User: The site on this Neisseria PepSY domain-containing protein is mostly strand, with acidic side chains set among basic and hydrophobic ones. How does a nanobody compete with water for such a polar surface?

The target is: MKKLFAAATAALTLFAFTAPASAAQYITSKQAVAAAKAKVKGRVTDVDFDRDSRRPHYDVDIVSRGKKHELKVDARTGKVYSNRIDYDD

The starting nanobody is: QVQLVESGGGVVQPGRSLRLSCAASGFVLEYGIMGWYRQAPGKQRELVASINLSRGTINYADSVKGRFTISRDNSKNTMYLQMNSLKPEDTAVYYCAKLRIRYGRPEIYWGQGTQVTVSS

Here is the predicted structure of the unmutated complex.
């Protein structure tokens, strides 16, 4: 039984909820940023919490090598599940 | 979701000061672009002050430079506008705003506004 969720999330942030996800228990914005920065090296330019969507998540924007990465981080698990590049020409 | 609630408006005499507060939720005041806008009766909403929260870059409208100061307290997730040397032409509804650009489209999240009236 591998509890990789605790190792990845807890090692990068101030603290983590290790309990299973529930409607009352969300990761912090700092944990979401840490998860996003593990996926994309760059400067974080925006962090928003979308609590009321069908899948509660943090929207984290990272500028890397002149491109803006628009990441979604699951607010319950800390999993990065979307990484869209928004190149503004 | 982003929510912004302004407070601190009121009626004051010319030359006096007010401090507006913008309580934010749904994001943190370490990232993003926020600003203060105002709208006087019969006029278009105009930018008063803006801040890039991650870079600390601040811009002011020429009409308020030297009199208004934007600031923030991240521990309270609150942005402020200190308004000194108020003039009758500063009378307006003041709005807190957060700017977000995703997929090349600008989105602006507005508060409900707080009235500032400068009159004798």
């Amino acid at each position: 039984m591998k509890k990789l969720f605790a190792a990845a999330t807890a090692a990068l942030t101030l603290f983590a909820f290790t309990a299973p996800a529930s409607a009352a228990q969300y990761i912090t914005s700092k944990q979401a940023v840490a998860a996003a920065k593990a996926k994309v090296k760059g400067r974080v330019t925006d962090v928003d919490f979308d609590r009321d969507s069908r899948r509660p998540h943090y929207d984290v924007d990272i500028v890397s090598r002149g491109k803006k990465h628009e990441l979604k981080v699951d607010a319950r698990t800390g999993k990065v599940y979307s990484n869209r590049i928004d190149y503004d020409d | 979701q982003v929510q912004l609630v302004e407070s601190g408006g009121g009626v004051v005499q010319p030359g006096r000061s007010l401090r507006l507060s913008c309580a934010a939720s749904g994001f943190v005041l370490e990232y993003g672009i926020m600003g203060w806008y105002r709208q006087a009766p019969g006029k278009q909403r105009e930018l008063v002050a803006s801040i890039n929260l991650s870079r600390g870059t601040i811009n002011y409208a020429d009409s308020v430079k030297g009199r208004f100061t934007i600031s923030r307290d991240n521990s309270k997730n609150t942005m402020y506008l200190q308004m000194n040397s108020l003039k009758p032409e500063d009378t307006a509804v003041y709005y807190c705003a957060k700017l977000r650009i995703r997929y090349g489209r600008p989105e602006i999240y507005w508060g409900q506004g707080t009235q500032v009236t400068v009159s004798s």

Reply: In general, it must replace the hydrogen bonds that polar groups give up on burial. Structures and outcomes here are all computed predictions, not measurements. The starting nanobody, our first parent, has no reliably predicted placement on the target. Each mutant is compared with the parent, meaning the best design so far. Numbering runs sequentially along each chain, not by an antibody scheme.

User: Is the nanobody's Gly26→Met mutant going to bind the target worse?

Reply: No, it is predicted to bind about equally, so the parent stays. Neither version of this CDR1 position yields a trustworthy complex, leaving no contacts to compare.

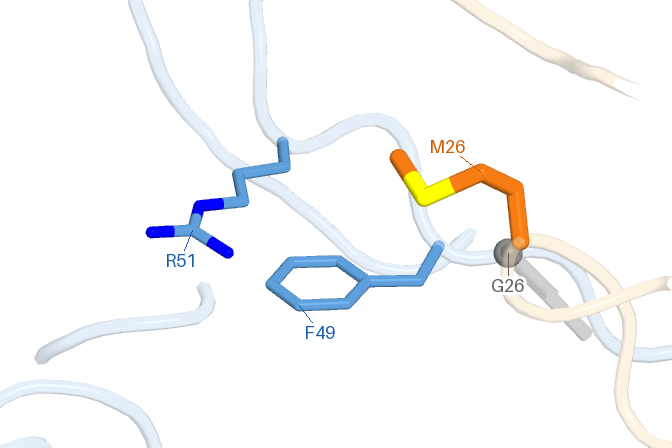
Gly26→Met is shown with the old residue in gray, the new side chain in orange, and target Phe49 and Arg51 in blue. The close-ups each come from a single predicted structure, whose polar contacts are dashed; the text follows the consensus of the predictions, so the two can differ.

User: How should Tyr31→Asn rank against the parent?

Reply: Below it, in predicted binding. CDR1 trades a large aromatic ring for a small amide. The ring may offer useful surface, but neither model is settled enough to show where.

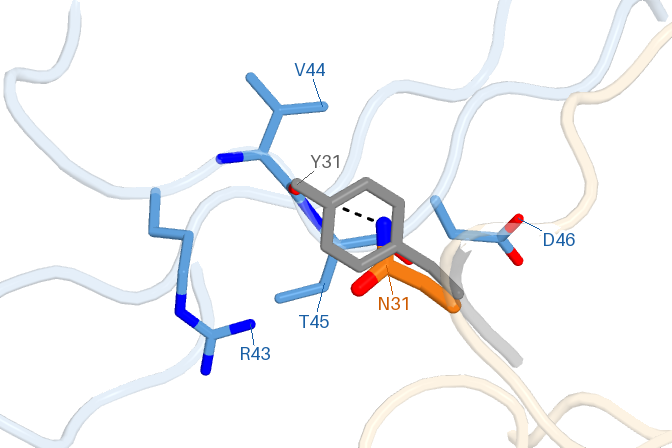
Tyr31→Asn appears near target Arg43, Val44, Thr45 and Asp46, with the parent laid onto the mutant's pose.

User: Does Tyr103→Val tend to improve or spoil binding?

Reply: It seems to do neither in the predictions. Placement stays uncertain with either a ring or a short branched side chain at this CDR3 position, and the parent is retained.

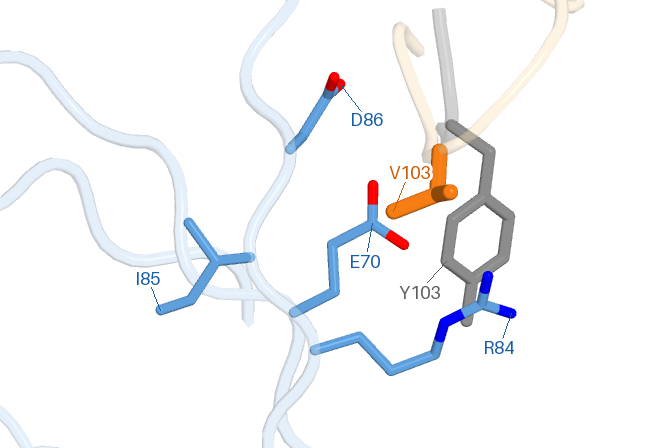
Tyr103→Val is shown with target Glu70, Arg84, Ile85 and Asp86.

User: Describe the change in predicted affinity from Gly26→Trp + Gly32→Gln.

Reply: Predicted affinity holds steady. Replacing these CDR1 glycines adds bulk and should restrict the loop, yet no dependable binding arrangement emerges. Neither mutation is kept.

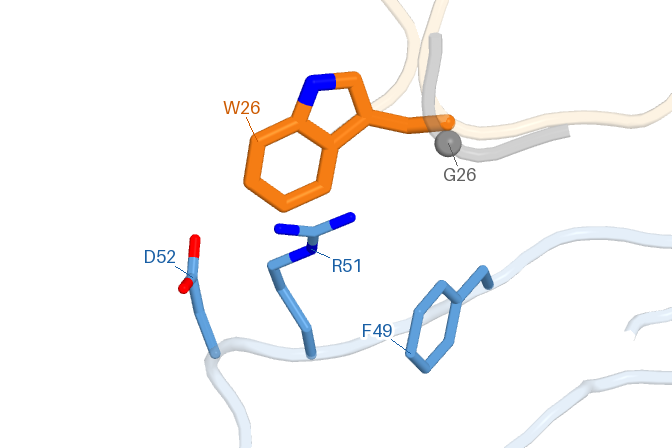
Gly26→Trp is shown with target Phe49, Arg51 and Asp52.

User: Would Arg102→Asn bind better or worse than the parent?

Reply: Worse, according to the prediction. CDR3 loses a positive charge, which plausibly matters against an acidic site, although the models are too uncertain to identify a partner.

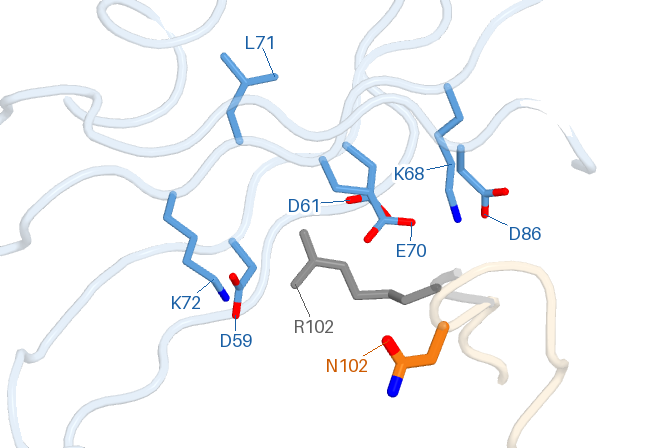
Arg102→Asn is shown among target residues including Asp59, Asp61 and Glu70.

User: Is Tyr31→Ser going to bind worse?

Reply: Yes, it is predicted to bind worse. Again there are no reliable contacts to read. With both serine and asparagine falling short, a small polar group seems a poor substitute for this tyrosine.

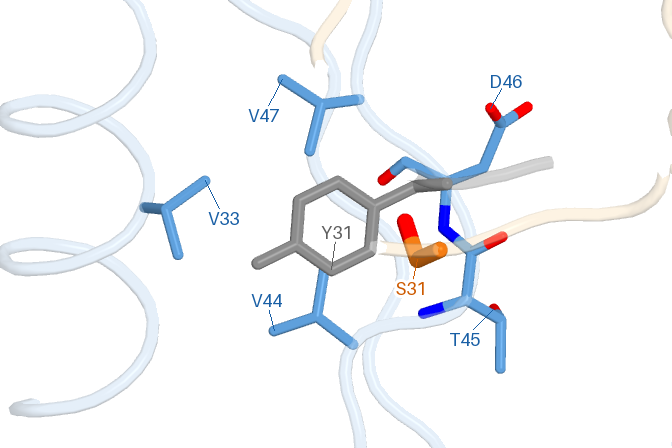
Tyr31→Ser is shown with target residues including Val33, Val44, Thr45 and Val47.

User: Where should Gly32→Ser rank against the parent?

Reply: Far above it in predicted binding, and this mutant becomes the parent. The nanobody now takes a well-defined position, although Ser32 in CDR1 only grazes target Asp46. So little contact cannot explain the gain. Serine allows fewer backbone conformations than glycine, so it may steady the loop. Size could matter too, since glutamine here brings no gain when paired with Gly26→Trp.

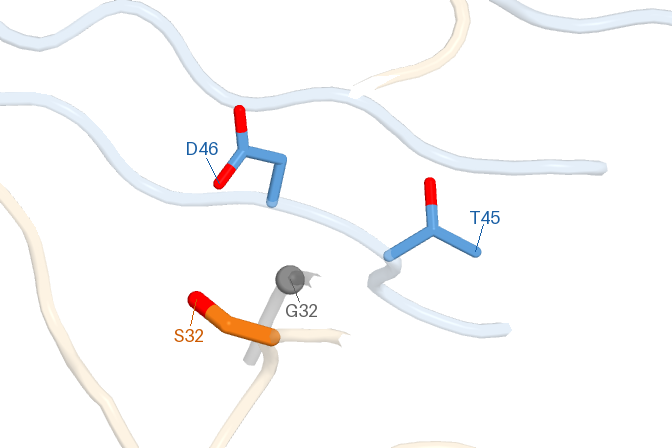
Gly32→Ser is shown with target Thr45 and Asp46.

User: Does Gly26→Met + Tyr103→Ser tend to improve or spoil binding?

Reply: It tends to improve predicted binding, and both mutations join Ser32 in the parent. Met26 keeps glycine's backbone-to-backbone hydrogen bond with target Phe49 and adds packing against that residue, a natural fit for a flexible nonpolar side chain. Ser103 keeps the backbone hydrogen bond to target Asp86 and adds backbone and side-chain bonds to target Glu70. Neither earns sole credit, as methionine's earlier neutral result comes from a different parent.

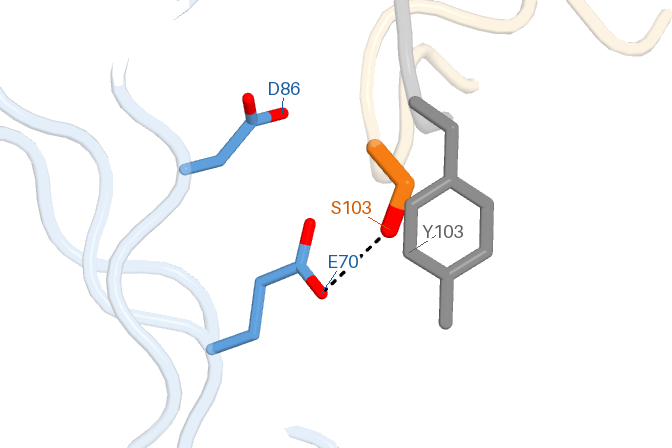
Tyr103→Ser appears with target Glu70 and Asp86, with the previous parent laid onto the new pose.

User: What happens to predicted affinity with Arg55→Asp?

Reply: It holds steady, and the parent keeps Arg55. This CDR2 arginine rests against target Arg43 despite their like charges. Aspartate removes the repulsion but hardly reaches that residue, and nanobody Ser54 loses its hydrogen bond to the backbone of target Val44. The effects may cancel.

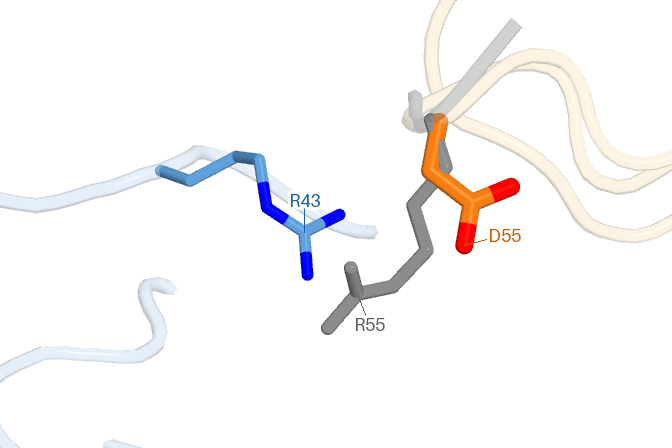
Arg55→Asp is shown with target Arg43.

User: Would Arg100→Tyr bind better or worse than the parent?

Reply: Worse, as modelled. Arg100 in CDR3 lies against target Asp46 and forms a salt bridge with target Asp48, whereas tyrosine only brushes them. Nanobody Arg102 also loses its bridge to target Asp59. New packing between nanobody Tyr31 and target Val33 apparently cannot repay the lost charge pairing.

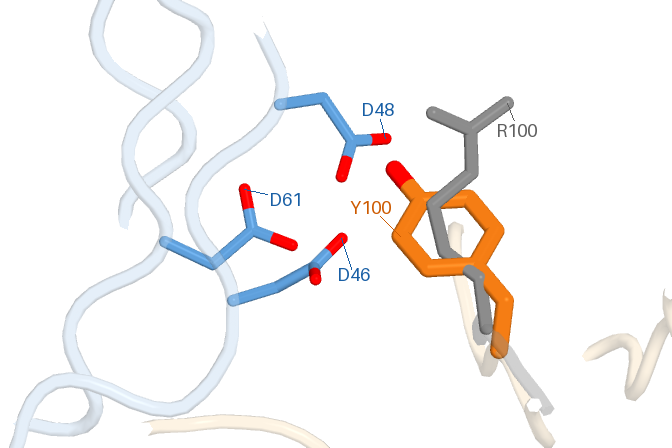
Arg100→Tyr is shown with target Asp46, Asp48 and Asp61.

User: Is Ile101→Asp going to bind worse?

Reply: No, about equally in the prediction, and isoleucine stays. Both residues hydrogen-bond to target Lys68 through the CDR3 backbone. That may explain why such a different side chain is tolerated, even with its negative charge near target Asp89.

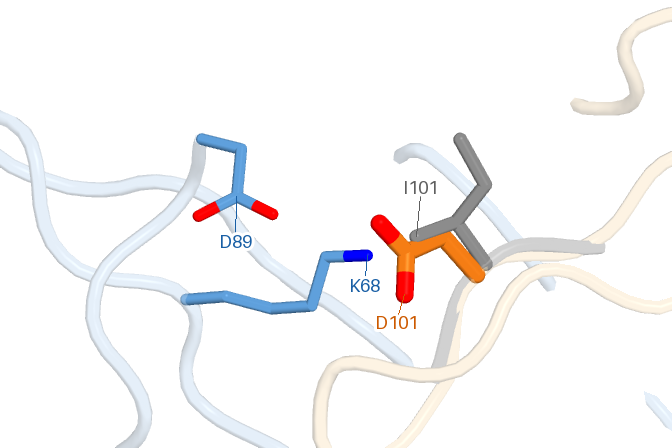
Ile101→Asp is shown with target Lys68 and Asp89.

User: How should Arg100→Lys rank against the parent?

Reply: Level with it in predicted binding, so arginine remains. Lysine preserves the packing against target Asp46 and the salt bridge to target Asp48, and it also bridges to the former. Set beside the tyrosine result, this suggests that positive charge matters more here than the exact group carrying it.

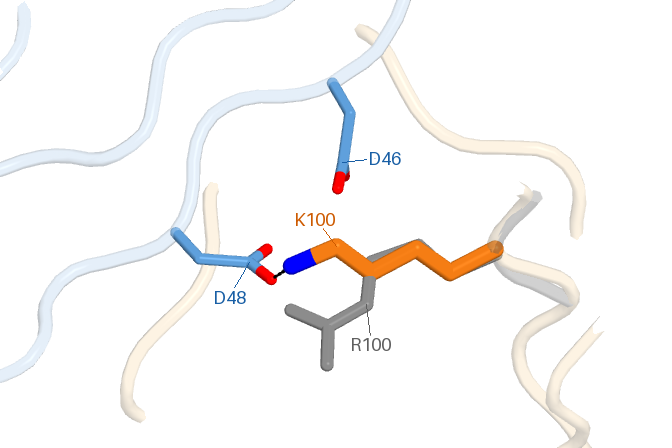
Arg100→Lys is shown with target Asp46 and Asp48.

User: Does Leu53→Phe tend to improve or spoil binding?

Reply: It tends to improve computed binding, and Phe53 enters the parent. Neither residue at this CDR2 position makes steady contact with the target. Elsewhere, nanobody Tyr31 gains packing against target Thr45, while nanobody Arg100 loses its packing against target Asp46. The benefit is presumably indirect, perhaps through the arrangement of neighboring loops, but the contacts do not settle it.

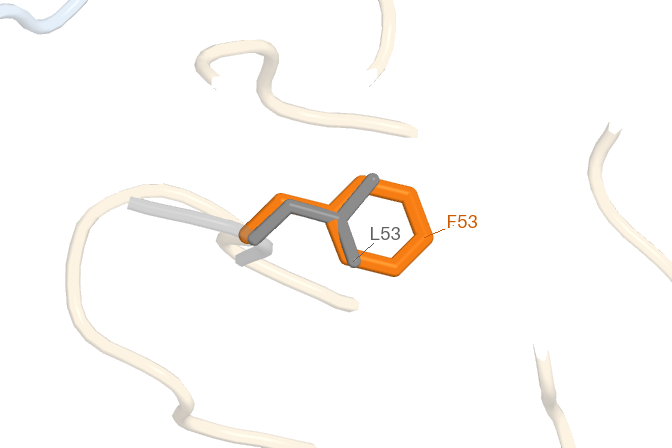
Leu53→Phe is shown with no target residue close enough to draw.

User: Describe the change in predicted affinity from Phe27→Asn.

Reply: Predicted affinity falls sharply. Phe27 in CDR1 presses against target Asp48, while asparagine only skims target Ser29 and Val47, and the nanobody shifts. Its Met26 loses the backbone bond to target Phe49, and its Val28 loses both the backbone bond and the packing with target Val47. Instead, nanobody Gln1 pairs with target Phe49, and nanobody Val2 and Met26 contact target Asp48. The ring probably helps hold CDR1 in register with the target strand.

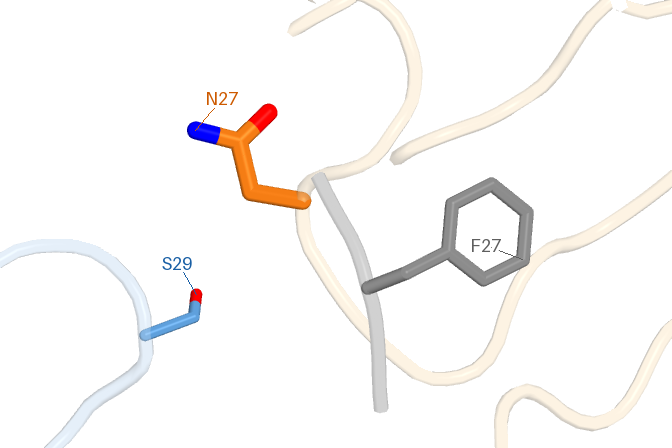
Phe27→Asn appears with target Ser29, with the parent laid onto the mutant's pose.

User: Would Ser54→Gln bind better or worse than the parent?

Reply: It is expected to bind worse. Both CDR2 residues hydrogen-bond to target Arg43 and sit against target Thr45, but only serine bonds to the backbone of target Val44. Packing also disappears between nanobody Tyr31 and target Thr45, and between nanobody Arg55 and target Arg43. A short hydroxyl side chain seems to permit a closer fit.

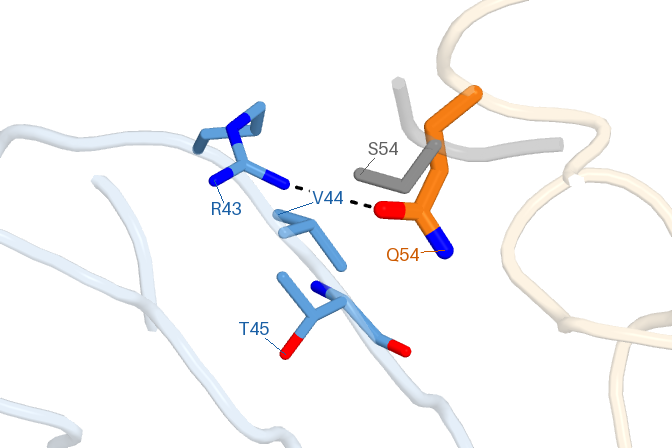
Ser54→Gln is shown with target Arg43, Val44 and Thr45.

User: Is Ile101→Tyr + Arg102→Leu going to bind worse?

Reply: Yes, the prediction is worse. Tyr101 retains the backbone bond to target Lys68. Leucine, however, makes only glancing contacts, giving up arginine's salt bridges to target Asp59 and Asp61 and its packing against target Asp59 and Glu70. Nanobody Ser103 loses its bonds to that glutamate too, although nanobody Arg100 gains a bridge to target Asp46. Lost charge is the likely cause, consistent with Arg102→Asn, but the two mutations are not separated.

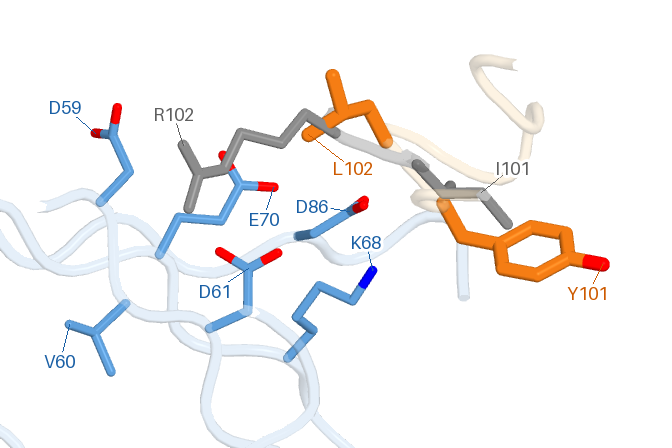
Ile101→Tyr + Arg102→Leu is shown with target residues including Asp59, Asp61, Lys68 and Glu70.

User: How should Tyr31→Phe + Lys98→Leu rank against the parent?

Reply: Far below it in predicted binding, with no reliable placement left. In the parent, Tyr31 lies across target Val44, Thr45 and Val47, while Lys98 in CDR3 forms salt bridges with target Asp46 and Asp48. Taking a positive partner from those aspartates could be costly, but the missing tyrosine hydroxyl may also contribute.

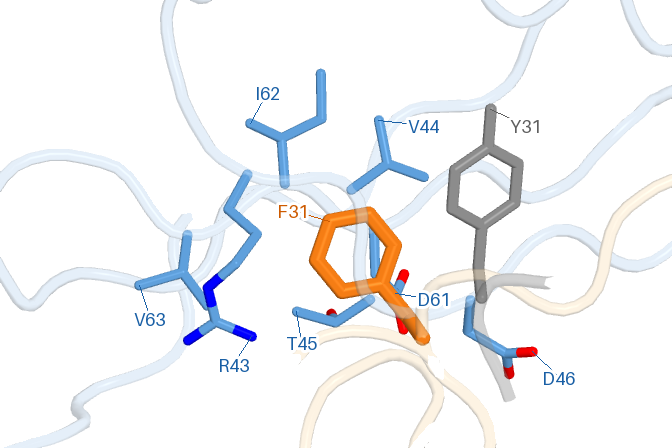
Tyr31→Phe appears near target residues including Val44, Thr45 and Asp46, with the mutant laid onto the parent's pose.

User: Does Met26→Glu + Ser54→His tend to improve or spoil binding?

Reply: It tends to spoil predicted binding. Glu26 keeps the backbone bond to target Phe49, but exchanges methionine's packing against target Phe49 and Arg51 for a salt bridge to that arginine. His54, like glutamine, keeps contact with target Arg43 and Thr45 but misses the backbone of target Val44, and nanobody Tyr31 again loses its packing against target Thr45. Either mutation could be responsible, and the new bridge evidently does not compensate.

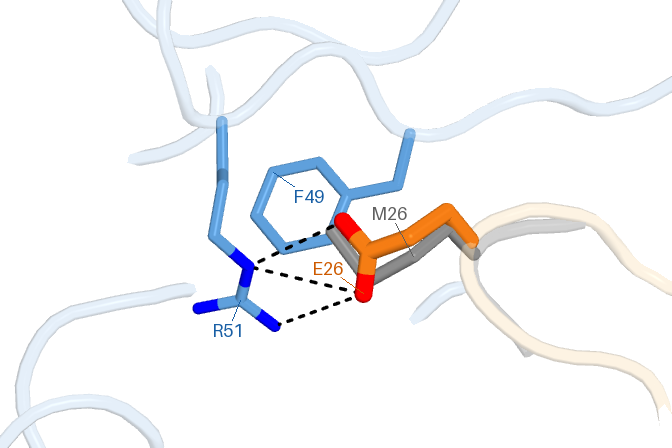
Met26→Glu is shown with target Phe49 and Arg51.

User: How does predicted affinity change with Ser32→Arg + Arg100→Trp?

Reply: It falls steeply, and the modelled complex loses its definition. The parent's Ser32 lightly touches target Thr45 and Asp46, and its Arg100 bridges to target Asp48 and Asp59. Arginine may crowd the space that serine occupies, while tryptophan cannot form those salt bridges. Their shares of the loss are unknown.

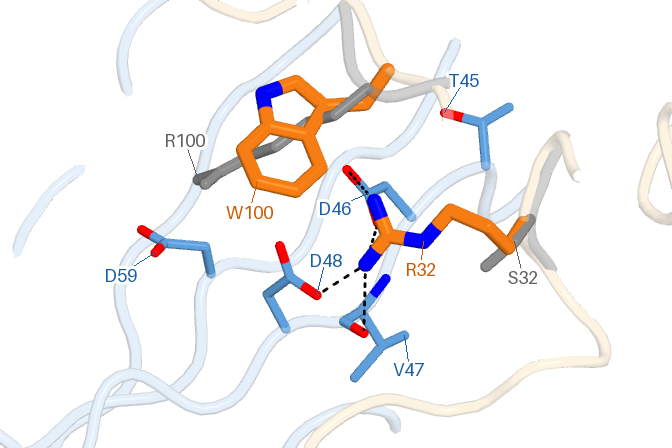
Ser32→Arg + Arg100→Trp is shown with target residues including Thr45, Asp46, Asp48 and Asp59.

User: Which design ranks best overall, and what does this target want from a binder?

Reply: The best carries Gly26→Met + Gly32→Ser + Leu53→Phe + Tyr103→Ser. It has a confidently modelled interface and is predicted to bind far better than the start.

Its sequence is: QVQLVESGGGVVQPGRSLRLSCAASMFVLEYSIMGWYRQAPGKQRELVASINFSRGTINYADSVKGRFTISRDNSKNTMYLQMNSLKPEDTAVYYCAKLRIRSGRPEIYWGQGTQVTVSS

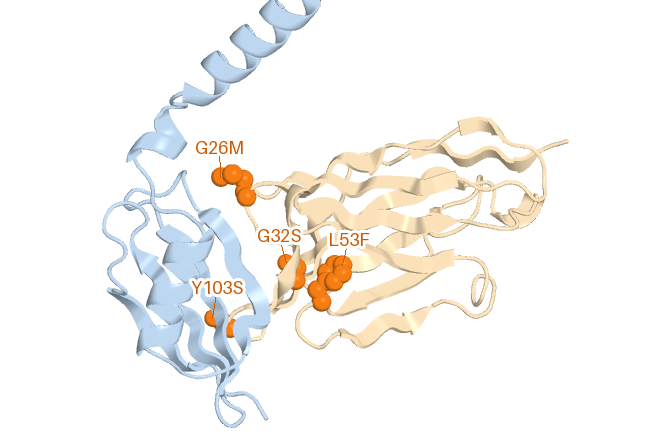
The whole final complex shows the target in pale blue and the nanobody in pale orange, with side chains that differ from the start as orange spheres.

The predictions favor a CDR1 that pairs with the target's strand, backbone to backbone, through nanobody Met26 and Val28 opposite target Phe49 and Val47. Their nonpolar side chains add packing, supported by the nanobody's aromatic Phe27 and Tyr31. In CDR2, the short Ser54 is favored for reaching the backbone of target Val44. The nanobody's Ser32 and Phe53 appear to help indirectly.

In CDR3, the predictions favor positive side chains at 98, 100 and 102, facing target Asp46, Asp48, Asp59 and Asp61, with lysine or arginine serving at 100. Nanobody Ser103 offers a small hydroxyl side chain to target Glu70 and Arg84, while the loop's backbone bonds to target Lys68, Glu70 and Asp86. Nanobody positions 55 and 101 are more permissive, each tolerating aspartate.

The changes to avoid, on these predictions, are swapping the CDR1 aromatics for small polar residues, enlarging nanobody Ser54, and neutralizing those CDR3 charges. The cases against losing the nanobody's Lys98 or adding bulk at its position 32 are less certain, because they rest on paired mutations.